Mutating a minibinder against a phage gp6-like head-tail connector protein

The target was a phage gp6-like head-tail connector protein.

Target sequence: MIQEIKDYLRIDDDADMGLEGIIQRGKKYLSRLTGTTLNFEEEDLPQQLLFDYCRYTINNSLEYFETNFATDILMLQLQEGVKACENESEA

Starting binder sequence: SEEERERREVFGEIFRDAIEAVREKIEEGKPYGYVSGILGYMHKLAKKVPRELQEGFLETLELVARKSEAAREDPSFREALRRIKEILA

Structure prediction before any mutation:
Amino acid sequence: MIQEIKDYLRIDDDADMGLEGIIQRGKKYLSRLTGTTLNFEEEDLPQQLLFDYCRYTINNSLEYFETNFATDILMLQLQEGVKACENESEA
Amino acid sequence: SEEERERREVFGEIFRDAIEAVREKIEEGKPYGYVSGILGYMHKLAKKVPRELQEGFLETLELVARKSEAAREDPSFREALRRIKEILA
């Protein structure tokens, strides 16, 4: 995970910018927004949003993240809601 | 249970936010493709939300239909509109 994010962000120095802390905060933030446990290891919307969360944090732009990704965040919330409803119907 | 009630409330809030987001984007002039995915997920959730939100979803679909020829021509959109009208009938 951390190396994949470094590759995505083009971070190749040895300096630790607190990226692991940023990743954990991003995971908690996105999970709270959806009210679910998300899978960040698949190449899907949760991973993309986590990578962009980290990028915005490192670039000191996090205050714009929700506005700039509002539609993607909402899509994730709805997507997880549909999965929850489908599981209830099958049970 | 209290946990189930709380989940339904959060679910309703998400759906309400989706109504507002779609309406905002369409009023801004964004094309249908920008909101079509959101509308598809809302369609799948529509019978699980309170009636007031179902009515809001119908109004939202009607707004999108007025603003977008692409939506009016999309079979999935037409099905969503037909179905929410059935739910509210």

All structures and binding outcomes described here were computed, not measured.

The first variant carried I19L, at a position in binder helix 1 that made no lasting contact with the target. The complex was predicted to form about as readily as before. The variant could not be placed reliably on the target, and the starting design remained the running best.

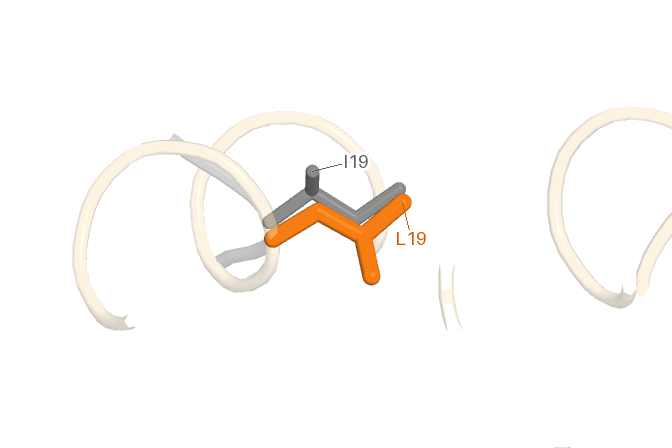
I19L, with the old side chain gray and the new one orange; target residues, blue in the close-ups, are too distant to appear here. Dashes in these pictures mark polar contacts in a single prediction; the text goes by what most predictions agree on, which may be fewer bonds.

A21L changed a helix 1 alanine that grazed target L74, while L45E changed a helix 2 leucine resting on target G81, V82 and C85. With both present, predicted binding appeared diminished, and they were dropped. No dependable pose emerged, but placing a charge against this largely nonpolar patch was plausibly costly.

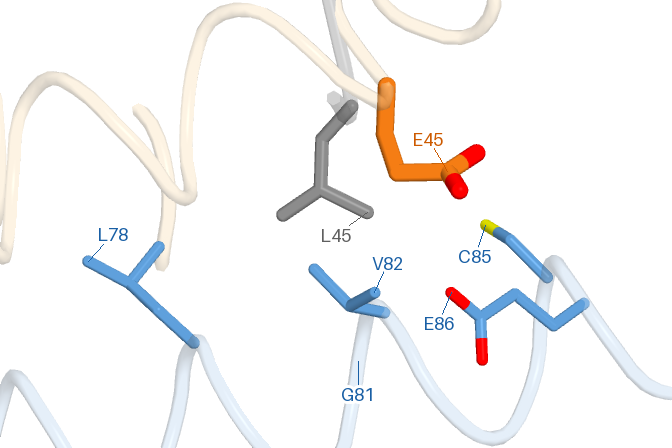
L45E, overlaid on the earlier design's pose, beside target L78, G81, V82, C85 and E86.

Y41E replaced a helix 2 tyrosine that lay against target M75, L78 and Q79 and hydrogen-bonded to Q79. Tighter binding was computed, and this variant became the running best. Binder E41 touched the same residues without the hydrogen bond, so the contacts did not explain the gain.

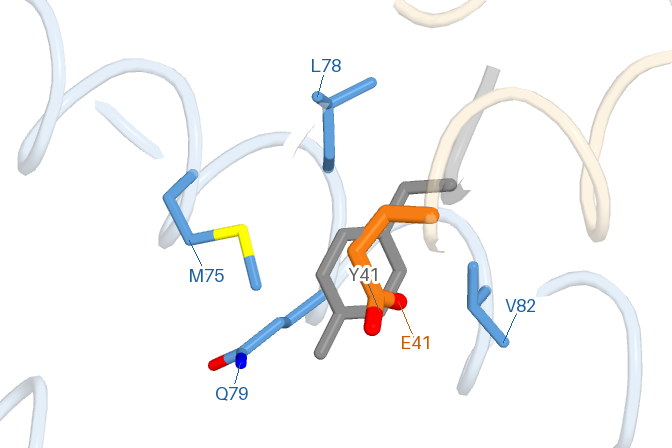
Y41E beside target M75, L78, Q79 and V82.

F11Y altered a helix 1 ring lying on target G81 and C85, and Y34A removed a helix 2 ring that brushed target T71. The complex was expected to form about as readily, and neither mutation was kept. Binder Y11 additionally reached target A84, A34 made no steady contact, and binder K25 gained a hydrogen bond to target T71. New contacts did not guarantee a better prediction.

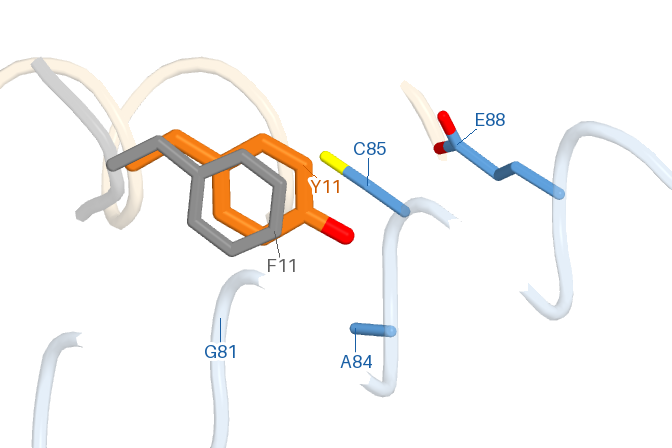
F11Y beside target G81, A84, C85 and E88.

I14S and A18M came together in helix 1, where I14 had touched target Q77 and L78, and A18 target L74 and L78. In their presence, modelled binding appeared greatly diminished, and both were discarded. The pose was uncertain. Serine may have given up nonpolar contact, methionine may have crowded a tight space, or both.

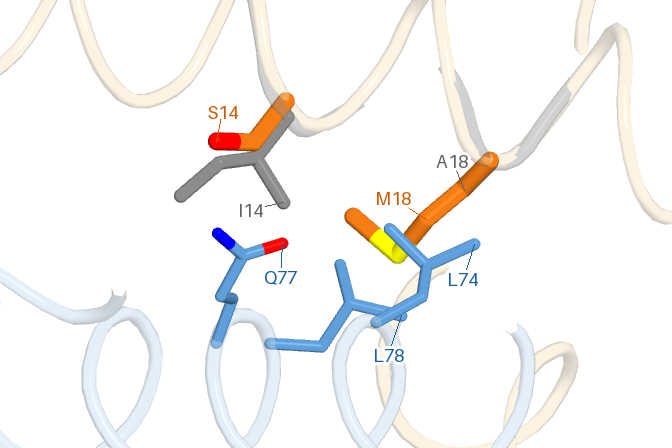
A18M and I14S, overlaid on the earlier design's pose, beside target L74, Q77 and L78.

A21I enlarged the helix 1 alanine at the edge of target L74. Computed binding was essentially unaltered, and the running best stood. Isoleucine met target L74 more fully, suggesting that extra contact at this margin was worth little.

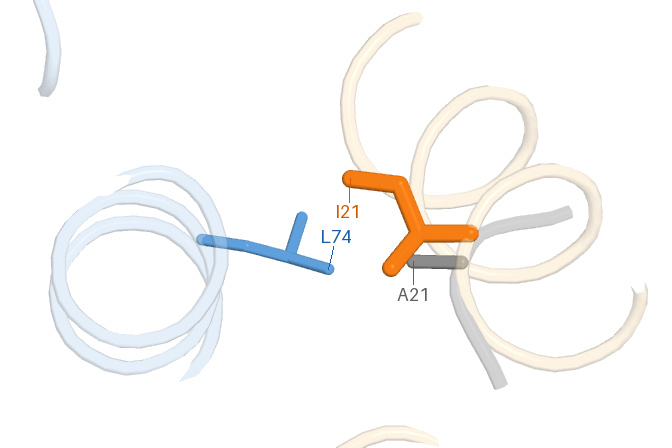
A21I beside target L74.

R7W replaced a helix 1 arginine touching target A84, and G37W a helix 2 glycine that skimmed target M75. The complex was predicted to form less readily, so the pair was set aside. There was no trustworthy pose to inspect, though either bulky tryptophan could have obstructed the fit.

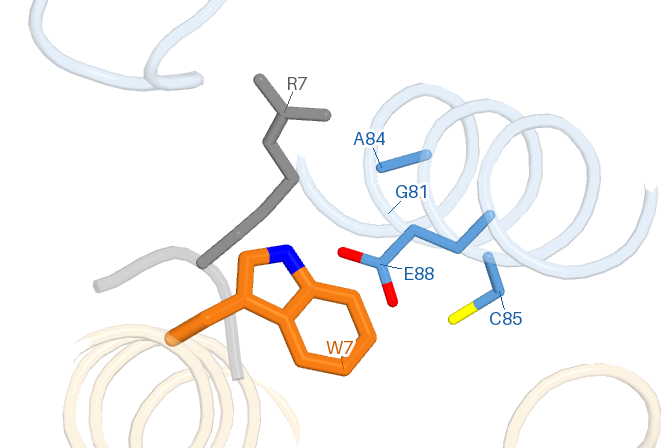
R7W beside target G81, A84, C85 and E88.

A18I changed only the helix 1 alanine nestled against target L74 and L78. With this mutation, predicted binding appeared sharply diminished, and alanine was retained. The variant had no reliable pose. Together with the earlier A18M variant, it suggested that this position had little room for a larger side chain, even a nonpolar one facing leucines.

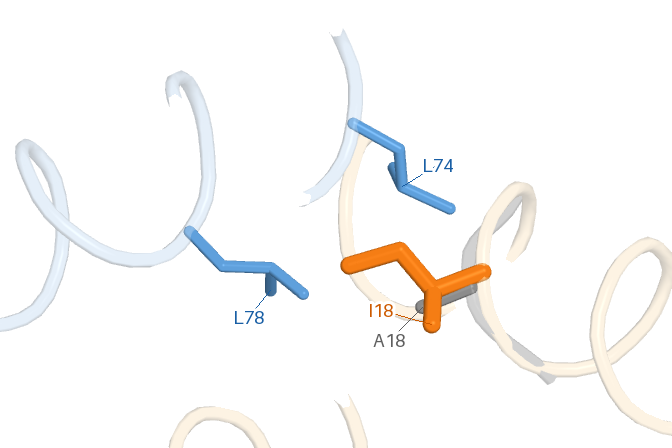
A18I, overlaid on the earlier design's pose, beside target L74 and L78.

F11L and I14A shrank two helix 1 residues, the first touching target G81 and C85, the second target Q77 and L78. Binding was computed to be about the same, and neither was adopted. Binder L11 only grazed its partners, A14 kept just target Q77, and binder I38 and M42 lost contact with target L78. The contacts did not explain why these losses were tolerated.

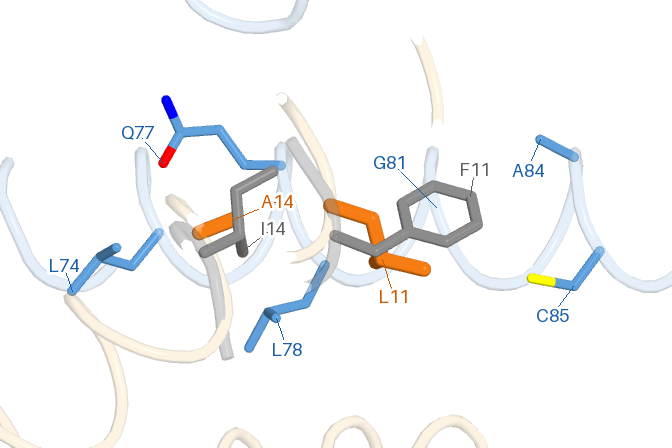
I14A and F11L beside target L74, Q77, L78, G81, A84 and C85.

F11Y was next paired with K48F in helix 2. Binder F11 had rested on target G81 and C85, and K48 on target C85. The complex was expected to form about as readily, leaving the running best unchanged. The binder, however, sat differently: Y11 met target T71, D72 and M75, hydrogen-bonding to D72, while F48 met target T71. The result therefore said little about either mutation in the earlier pose.

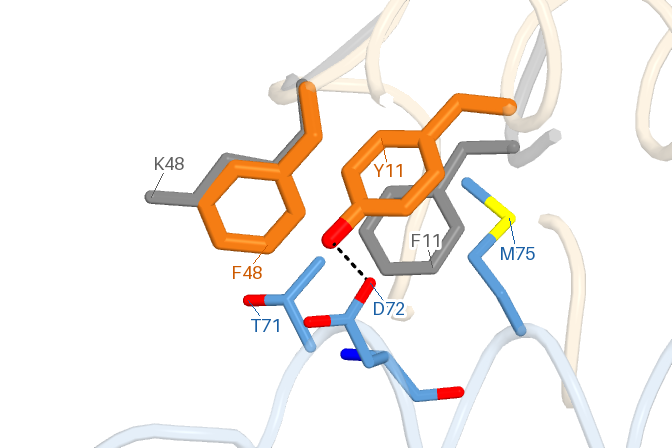
F11Y and K48F, with the old binder overlaid on the new pose, beside target T71, D72 and M75.

Another variant combined V10F and F11Y in helix 1. Binder V10 had no consistent target contact, while F11 lay on target G81 and C85. With the pair, modelled binding appeared enhanced, and both joined Y41E in the running best. F10 reached target T34 and G35, where a helix gave way to a loop. Y11 touched target E80 and G81 and hydrogen-bonded to the backbone of target T34, which a phenylalanine side chain cannot do. Engaging this additional patch probably helped, though neither mutation could be credited alone.

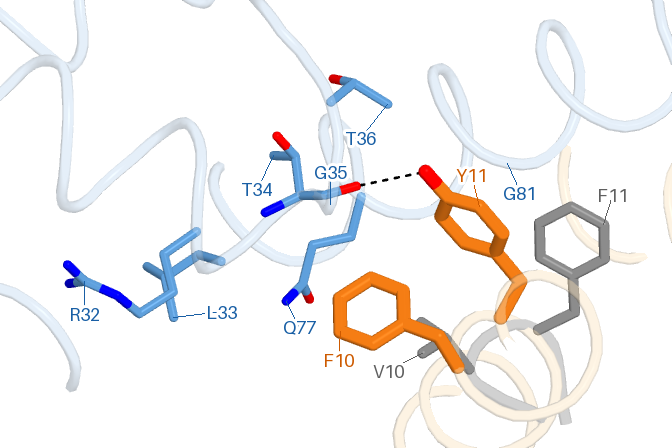
F11Y and V10F beside target R32, L33, T34, G35, T36, Q77 and G81.

E4K reversed a helix 1 negative charge close to the likewise negative target E88, and L45V shortened the helix 2 leucine covering target G81, V82 and C85. Much weaker binding was computed, and both were rejected. Binder K4 scarcely reached target E88, V45 lost target G81, and Y11 lost its hydrogen bond to target T34. Since relieving repulsion should help, the likelier cause was valine, which is shorter than leucine and less suited to helices, but it was not tested alone.

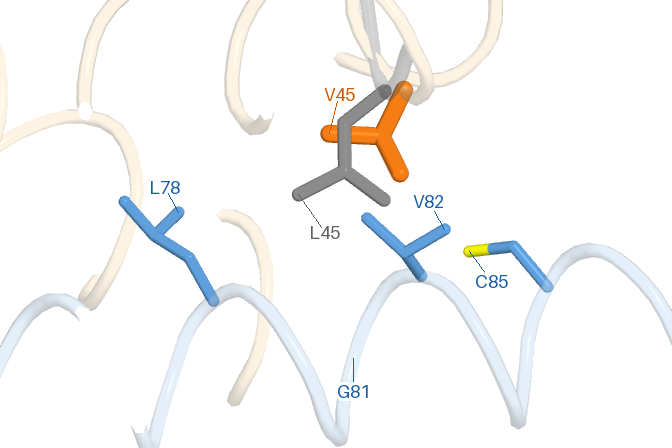
L45V beside target L78, G81, V82 and C85.

E4R changed the same glutamate near target E88, and K48F replaced the helix 2 lysine touching target C85. The complex was predicted to form more readily, and both entered the running best. Binder R4 formed a salt bridge with target E88, F48 lay across target C85 and E86, and Y11 now also pressed against target T34. Turning repulsion into attraction and covering more surface with a ring were both plausible contributors.

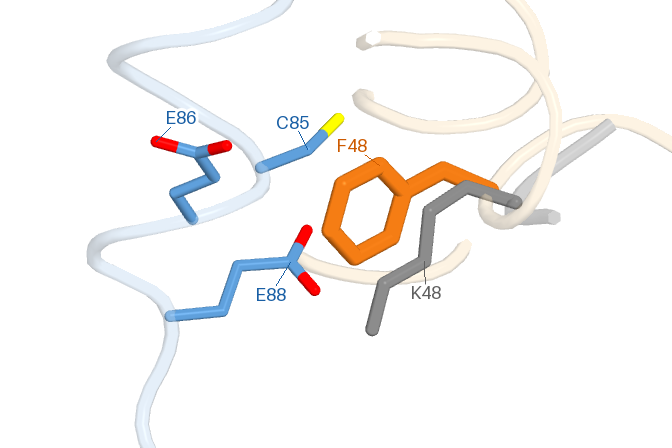
K48F beside target C85, E86 and E88.

R7Y replaced a helix 1 arginine that by now touched target A84, C85 and E88, forming a salt bridge with E88. Alongside it, E41M changed the helix 2 glutamate on target M75, L78 and Q79. In their presence, predicted binding appeared diminished, and neither was kept. Binder Y7 only brushed target E88, M41 kept the same partners, and Y11 lost its packing against target T34. The missing salt bridge was a likely cause, although methionine may have contributed.

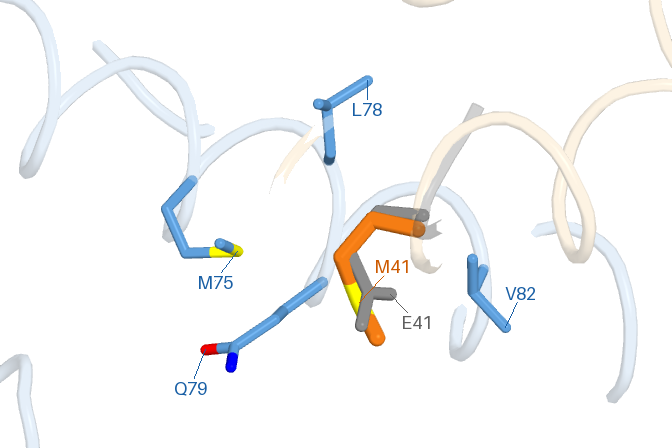
E41M beside target M75, L78, Q79 and V82.

F10N and I14M altered helix 1, where F10 covered target T34 and G35, and I14 target Q77 and L78. Computed binding was far weaker, and the running best stood. Binder N10 made no steady contact, and M14 kept only target Q77. Although Y11 gained target C85, R4 lost its packing against target E88, R7 lost target A84, and R8 lost a salt bridge to target E88. The pair seemed to have loosened much of helix 1 from the target.

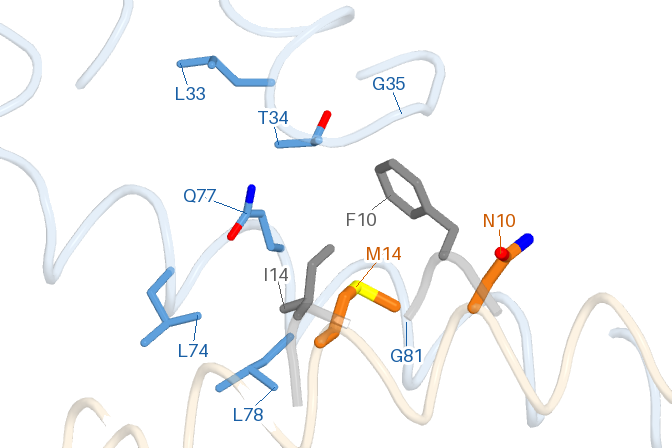
I14M and F10N beside target L33, T34, G35, L74, Q77, L78 and G81.

M42L exchanged a helix 2 methionine in contact with target L78. The complex was expected to form about as readily, so methionine stayed. Leucine also touched target L78, suggesting that either nonpolar side chain could serve.

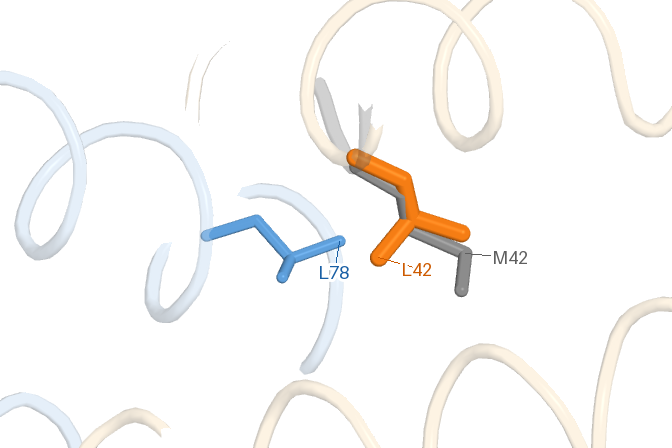
M42L beside target L78.

R4E and E41K reversed two charges: the helix 1 arginine paired with target E88, and the helix 2 glutamate on target M75, L78 and Q79. With both reversed, modelled binding appeared diminished, and the variant was dropped. Binder E4 again put a negative charge against target E88, K41 kept the same neighbours, and I38 lost target L78. Renewed repulsion probably mattered, though a cost from lysine could not be excluded.

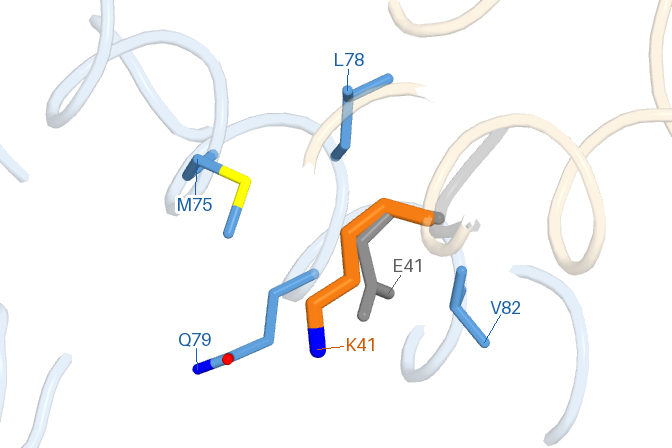
E41K beside target M75, L78, Q79 and V82.

The best design overall carried E4R, V10F, F11Y, Y41E and K48F. It was predicted to bind far better than the starting design, with a confidently modelled interface.

Final binder sequence: SEERRERREFYGEIFRDAIEAVREKIEEGKPYGYVSGILGEMHKLAKFVPRELQEGFLETLELVARKSEAAREDPSFREALRRIKEILA

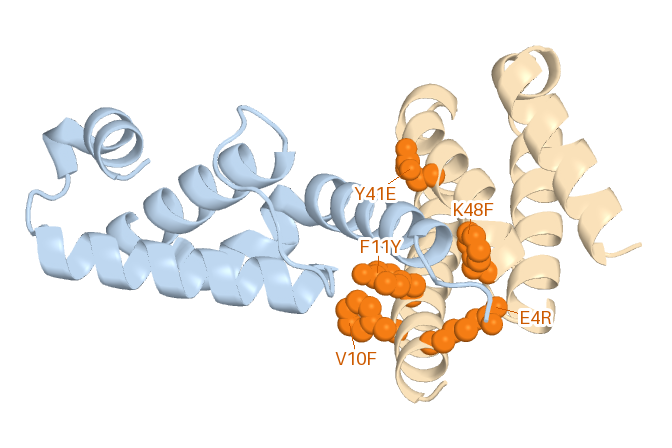
The whole final complex, with the target pale blue, the binder pale orange and the side chains that differ from the start as orange spheres.

The predictions favored a binder whose first two helices laid a mostly nonpolar surface along the target helix from L74 to C85. Binder I14, A18, I38 and M42 gathered around target L78, while K44 touched target V82 and L45 covered target G81, V82 and C85. Position 18 did best with a small side chain, and position 45 with leucine. Position 42 accepted leucine, and position 14 tolerated alanine alongside F11L. At position 41, glutamate was favored over tyrosine, for reasons the contacts left unclear.

Around this core, the predictions favored aromatic and positively charged binder residues: F10 against target T34 and G35, Y11 hydrogen-bonded to the backbone of target T34, F48 over target C85 and E86, and arginines at positions 4, 7 and 8 around target E88. The mutations among these arrived in pairs, so their individual worth remained uncertain. The clearest thing to avoid was bulk at binder position 18. Paired mutations also argued, less directly, against a negative charge near target E88, replacing binder R7, giving up the ring at position 10, and putting glutamate or valine at position 45.